User: A phenylalanine sits among charged side chains on a helix of this target, a Phage-Barnase-EndoU-ColicinE5/D-RelE like nuclease 3 domain-containing protein. How does the starting minibinder meet it?

Target: MDNAPLEKMKAVGQYRSIYNELLHINLPCTSIYQSEGLQVHIYKRHPECMQYLSKIPEIISCPDFVGTNSDEPDSIEFVKIYDKNILLAVKLDIDHNYLYVASLFDISQGKIERRLFTGRLKRLLPGALDSL

Starting binder: MSDEEVSEFLDRIERQIRELARTNASISEIDDFRELMREVERAVENPGLRRRVRALLRMLREVRRRSQ

The predicted pose of the binder on its target:
């Protein structure tokens, strides 16, 4: 039992109040965590995206878009454009009051544009996060 | 969205549709844009902008035909 709880959650970013303002939501402005299990989950579900796991801190700190999912209350989505467009899903664990990375996958440009048109996704203005 | 904002949006979408053609985009990627344009057509009332949307739908049909 002495090694069983060594699966560690790592802080990979900071949730900022600007996202609450942009999206009209009320998530806690705390650290965002990643478990070691995320790598296995992404390998199983989205193996083509494994190379972007190392980009998670950048996606959180400098997203191109942020958005919500009405089917997932207490969540936020970060989107960053690379060679692929990467969506990072973050959820609140209500029972333990922390934010964690739930998934990472690619999203097509057409789906991004549709979410922008409907307002589900918001574009961040250049430099908006620099003043924070 | 104002008519000017819609026009700028459509300018961006047109550039992206032309990129689909250049890169031999998949049918799925093309169809994501077709679904978007049909949704925009339902939401836009300005007749000139609606004609632009229909022209973009024709472009997407052509791109799809070429991509197999």
């Amino acid at each position: 039992m002495d090694n069983a709880p060594l699966e560690k959650m790592k802080a990979v970013g900071q949730y900022r109040s600007i996202y609450n303002e942009l999206l009209h939501i009320n998530l806690p402005c705390t650290s965002i965590y990643q478990s070691e299990g995320l790598q296995v989950h992404i390998y199983k579900r989205h193996p083509e995206c494994m190379q972007y796991l190392s980009k998670i801190p950048e996606i959180i700190s400098c997203p191109d878009f942020v958005g919500t999912n009405s089917d997932e209350p207490d969540s936020i989505e970060f989107v960053k454009i690379y060679d692929k467009n990467i969506l990072l899903a973050v959820k609140l664990d209500i029972d333990h009051n922390y934010l964690y990375v739930a998934s990472l996958f690619d999203i097509s440009q057409g789906k991004i544009e549709r979410r922008l048109f409907t307002g589900r996704l918001k574009r961040l203005l250049p430099g908006a996060l620099d003043s924070l | 969205m104002s008519d000017e904002e819609v026009s700028e949006f459509l300018d961006r979408i047109e550039r992206q549709i032309r990129e689909l053609a250049r890169t031999n985009a998949s049918i799925s990627e093309i169809d994501d844009f077709r679904e978007l344009m049909r949704e925009v057509e339902r939401a836009v009332e300005n007749p000139g902008l609606r004609r632009r949307v229909r022209a973009l739908l024709r472009m997407l049909r052509e791109v799809r035909r070429r991509s197999q």

Reply: That is the target's F117, contacted by the binder's M1, F9, V40 and A43. The binder's first two helices also cover the target's S108, Q109, G110, K111, E113 and R114. All structures and binding changes here come from a prediction model, not from experiments. The best design so far serves as the template for each mutant.

User: What happens with D32N, E39M and A43P, all in helix 2?

Reply: The mutant is predicted to bind far worse, and it cannot be placed reliably. D32 and E39 give up the charges that pair with the target's K111 and R114, and proline may distort the helix beside F117.

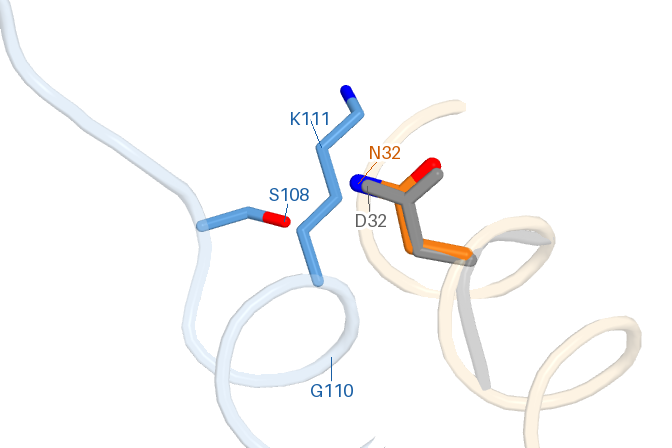
D32N is overlaid on the template's pose near S108, G110 and K111, with the old side chain gray, the new one orange and target residues blue. Only one of the repeated predictions is pictured each time, with dashes for its possible hydrogen bonds; the description keeps to bonds found in a majority of the models.

User: And I17V, F33Y and L36T?

Reply: The calculation favors this mutant, which becomes the template. T36 keeps leucine's contacts with E113 and R114 and adds a hydrogen bond to the target's G110 backbone, which glycine leaves accessible. Y33 lies against Q109 and G110 as phenylalanine does, and position 17 stays off the interface. The new bond is a plausible cause, though it is not isolated.

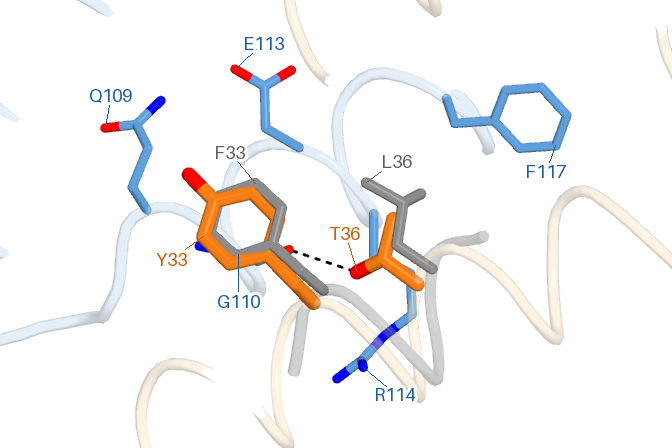
L36T and F33Y are shown with Q109, G110, E113 and R114.

User: What about Q16F, D32T and T36Q?

Reply: They are strongly disfavored by the calculation, with no dependable binding mode. In the template, these positions hydrogen-bond to E113, S108 and G110, respectively. Phenylalanine cannot make such a bond, and the other replacements change the side chain's reach.

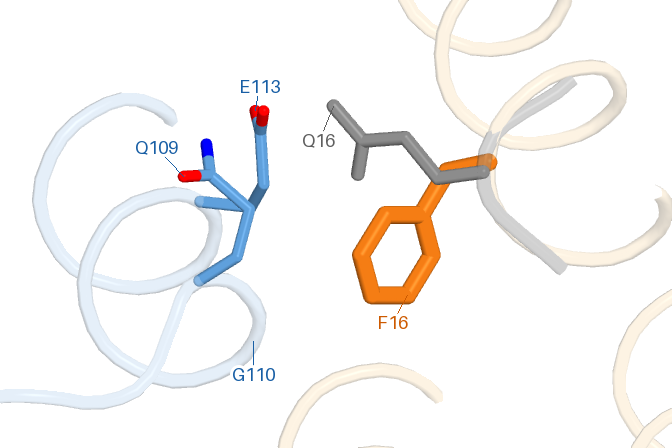
Q16F is overlaid on the template's pose beside Q109, G110 and E113.

User: R12K, Q16T and T36W?

Reply: Predicted binding is far worse, and the complex is unresolved. Lysine keeps the charge that R12 offers E113, but threonine may fall short of that glutamate, and tryptophan may crowd G110.

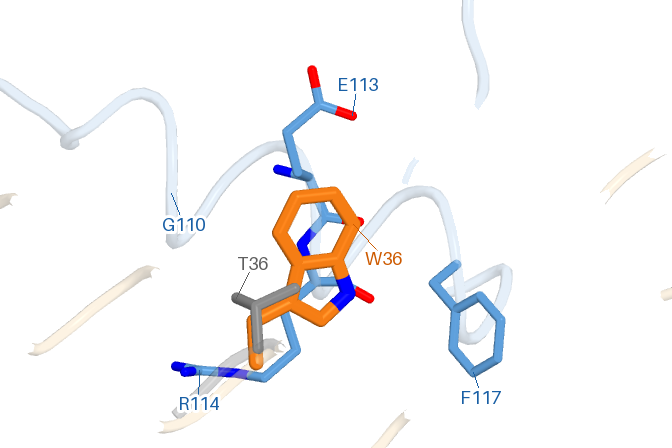
T36W is overlaid on the template's pose among G110, E113, R114 and F117.

User: How do V6I, R34L and E39V fare?

Reply: This mutant is predicted to bind better and takes over as the template. E39, by now touching R114 and T118 without a salt bridge, gives way to a valine against R114 and F117. A nonpolar group plausibly suits the arginine's stem and the ring. R114 also gains hydrogen bonds to T36 and the D32 backbone. Position 6 still only grazes F117 and position 34 has no lasting contact, but either could contribute.

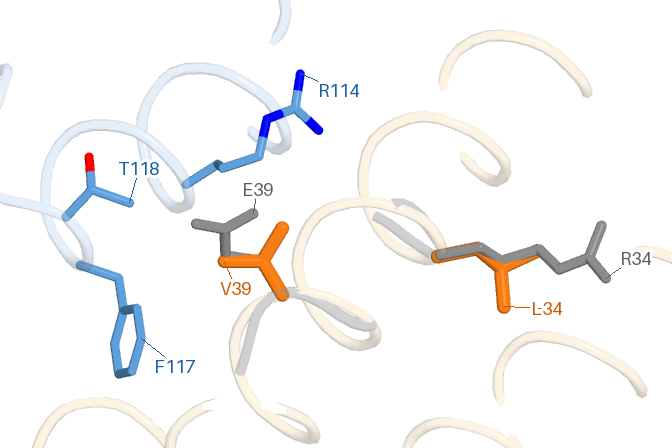
E39V and R34L are shown with R114, F117 and T118.

User: What do M1L, I6L and D32N do?

Reply: The calculation strongly disfavors them and settles on no clear complex. The leucines preserve nonpolar character near F117, so suspicion falls on the lost charge of D32, which sits by S108 and K111.

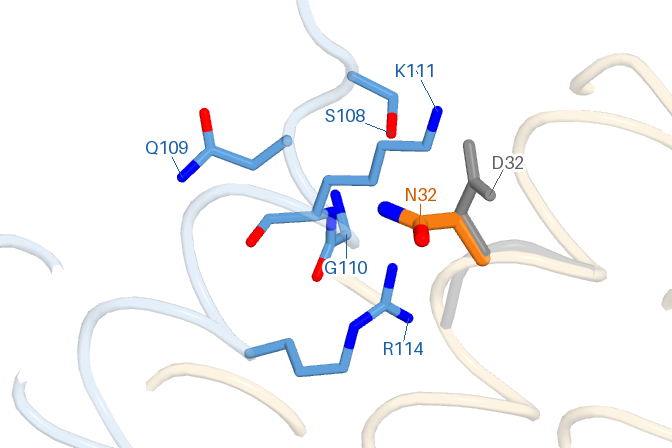
D32N is overlaid on the template's pose near S108, G110, K111 and R114.

User: And D32G, V39A and V44I?

Reply: The mutant is predicted to bind far worse. G32 loses the S108 hydrogen bond, A39 no longer reaches F117, and position 44 stays marginal. E35 gains a salt bridge to R114, but T36 loses its bond to that arginine.

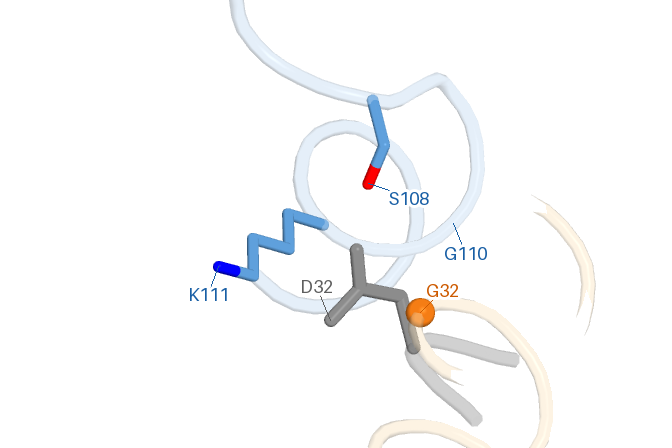
D32G is shown with S108, G110 and K111.

User: M1V, E35D and V39P?

Reply: These are disfavored by the calculation. Positions 1 and 39 both leave F117, and proline only brushes R114. D35 trades packing against R114 for a backbone hydrogen bond, while D32 and T36 lose their bonds to it.

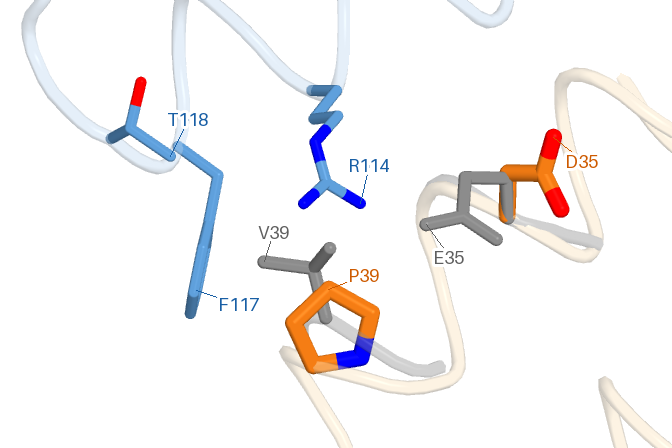
V39P and E35D are shown with R114, F117 and T118.

User: What about larger side chains, with I13Y, E35Y and V39M?

Reply: Binding is predicted to be far worse. All keep their target partners, M39 adds T118, and the D32 backbone loses its bond to R114. The contacts hardly explain so large a drop.

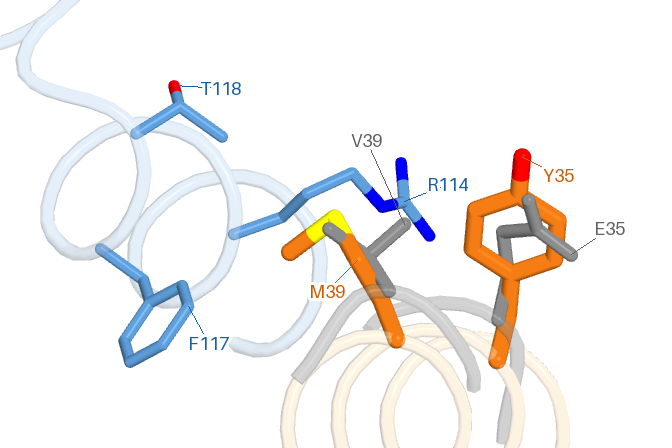
V39M and E35Y are shown with R114, F117 and T118.

User: I13V, E35W and V40L?

Reply: This combination is strongly disfavored by the calculation and yields no trustworthy placement. It trims the side chain against E113 and enlarges those against R114 and F117, perhaps spoiling a close fit.

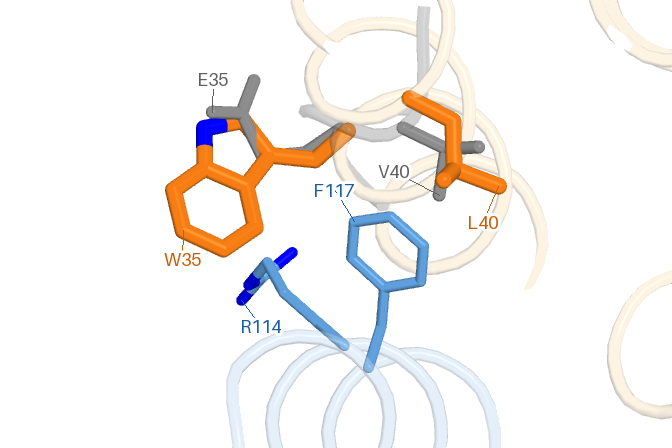
E35W and V40L are overlaid on the template's pose beside R114 and F117.

User: How about I13W, E35G and T36V?

Reply: The mutant is predicted to bind far worse, with its position uncertain. Valine has threonine's shape but lacks the hydroxyl for bonding to G110 and R114. Glycine may also loosen helix 2, and tryptophan may crowd E113.

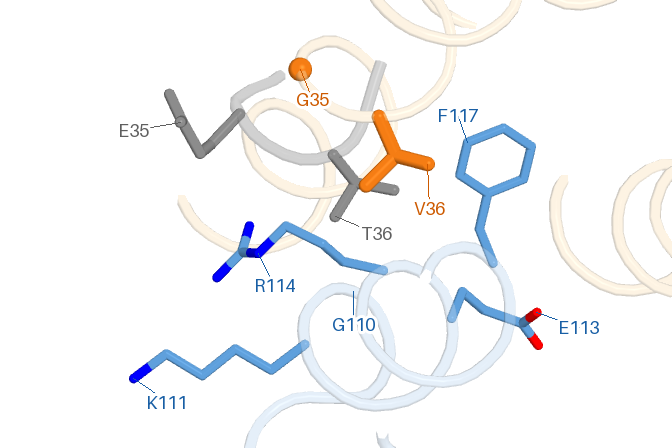
T36V and E35G are shown with G110, E113 and R114.

User: And D32N, E35I and A43T?

Reply: The calculation strongly disfavors them, leaving no credible complex. Two acids disappear near the target's K111 and R114, and a polar group arrives beside F117.

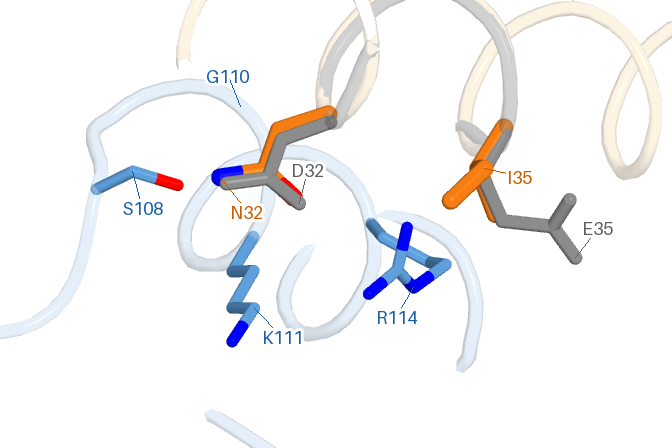
D32N and E35I are overlaid on the template's pose near S108, K111 and R114.

User: What comes of I13M, Y33S and A43F?

Reply: Predicted binding is worse. Serine gives up tyrosine's cover of Q109 and only skims G110. M13 and F43 retain their partners, E113 and F117, but Q16 moves from E113 to Q109, and V39 leaves R114.

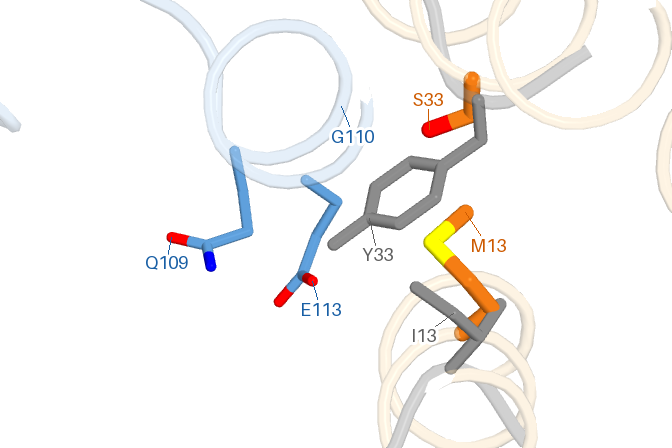
Y33S and I13M are shown with Q109, G110 and E113.

User: D32A, E35F and S67N?

Reply: This mutant is strongly disfavored by the calculation, and it docks differently. A32 leaves S108 for the target's R123 and L124, while F35 leaves R114 for the target's I18, E21, L22 and L129. Position 67, in helix 3, stays clear. The two acids may help hold the original orientation.

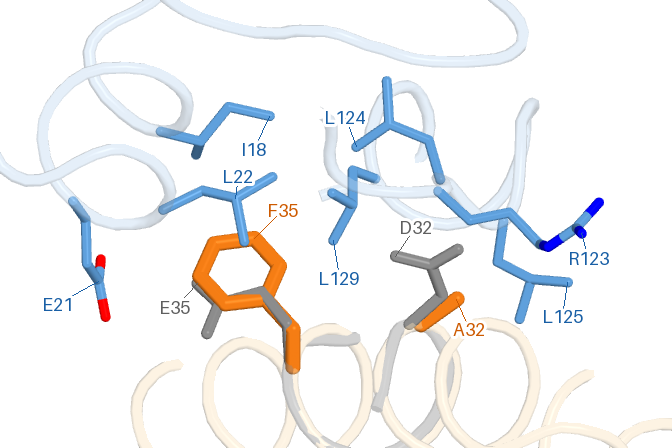
D32A and E35F are shown with the target's I18, L22, R123 and L124, with the old binder laid onto the new pose.

User: What about F9I, R12H and A43F?

Reply: They give a mutant predicted to bind far worse. I9 loses the ring's contacts with E113 and F117, although F43 still meets F117. H12 offers E113 a hydrogen bond in place of a salt bridge, and Q16 lets go of it too.

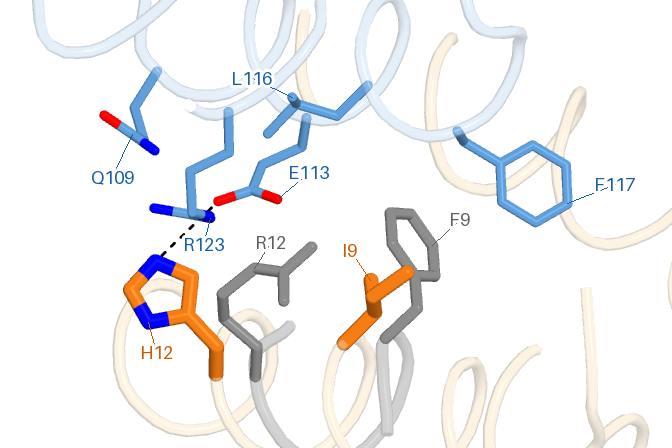
R12H and F9I are shown with E113, F117 and R123.

User: And M1I, I13M and Q16E?

Reply: The calculation strongly disfavors this mutant, and the binder shifts. I1 stays on F117, but M13 and E16 move from E113 to R114, where E16 forms a salt bridge. Repulsion between E16 and E113 could drive the move.

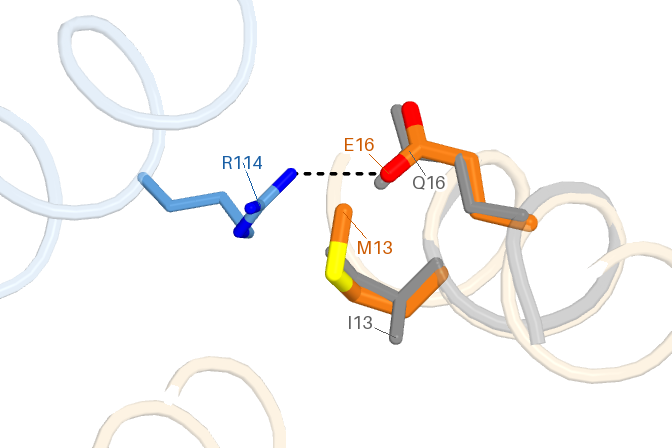
Q16E and I13M are shown with R114, with the old binder laid onto the new pose.

User: I6V, F9L and D32N?

Reply: Binding is predicted to be far worse, with no reliable arrangement. Both side chains near F117 shrink, and the charge beside K111 goes. Every D32N mutant so far fares this way, though always alongside other mutations.

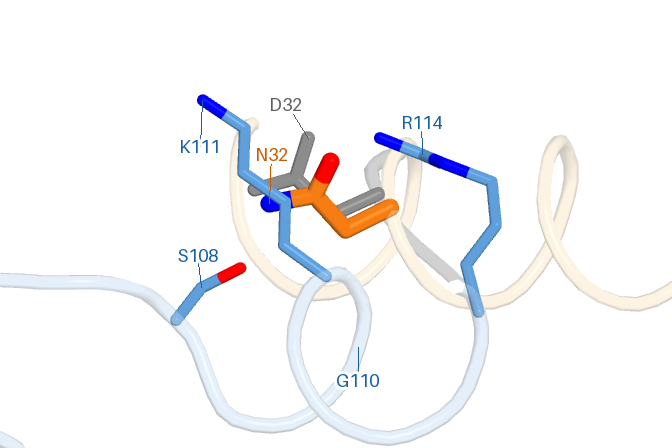
D32N is overlaid on the template's pose by S108, G110, K111 and R114.

User: How do R12H, Y33N and V39Y do?

Reply: They are strongly disfavored by the calculation, and the binder slides. H12 hydrogen-bonds to E113 without a salt bridge, N33 leaves Q109 and G110 for R114, and Y39 leaves R114 and F117 for T118. F9, I13 and Q16 also turn toward R114.

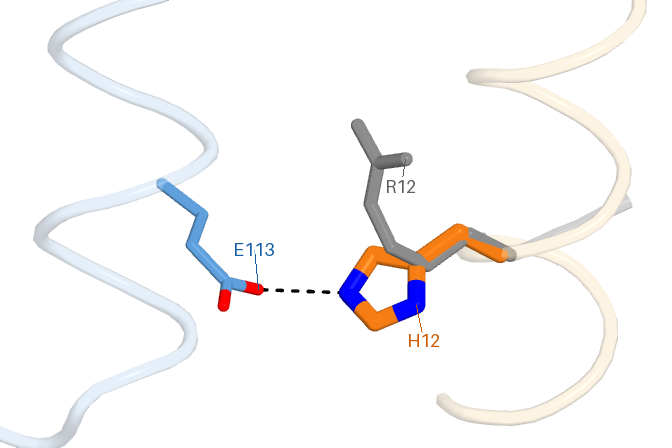
R12H is shown with E113, with the old binder laid onto the new pose.

User: And R12Y, Y33H and E35R?

Reply: The mutant is predicted to bind far worse, and its placement is unclear. Tyrosine cannot form a salt bridge with E113, histidine offers Q109 and G110 a smaller ring, and R35 may repel the target's R114.

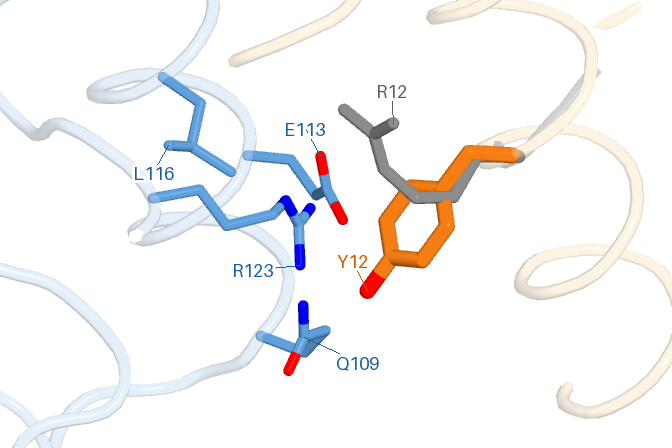
R12Y is overlaid on the template's pose near Q109, E113, L116 and R123.

User: Which design is best overall?

Reply: The template carrying V6I, I17V, F33Y, R34L, L36T and E39V. It is predicted to bind far better than the start, with a confidently modelled interface.

Final binder: MSDEEISEFLDRIERQVRELARTNASISEIDDYLETMRVVERAVENPGLRRRVRALLRMLREVRRRSQ

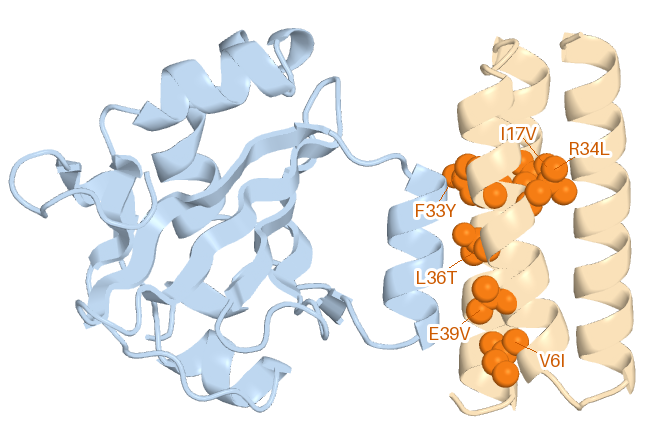
The final complex has the target in pale blue, the binder in pale orange and the side chains that differ from the start as orange spheres.

User: So what does this target want from a binder?

Reply: Mutations come in groups, so each preference is an inference. At one end of the site, the predictions favor aspartate at binder position 32 by S108 and K111, a large aromatic at 33 over Q109 and G110, and threonine at 36 bonding to G110 and R114. Around E113, they favor arginine at 12, isoleucine at 13 and a neutral hydrogen-bond donor, glutamine, at 16. E35 lies along R114, and F117 takes a nonpolar surround of M1, F9, V39, V40 and A43.

The predictions argue against replacing D32, E35 or T36, putting proline in helix 2, placing an acid at 16, or adding bulk at 13, 39 and 43. They favor a close fit that preserves these hydrogen bonds over extra salt bridges to R114.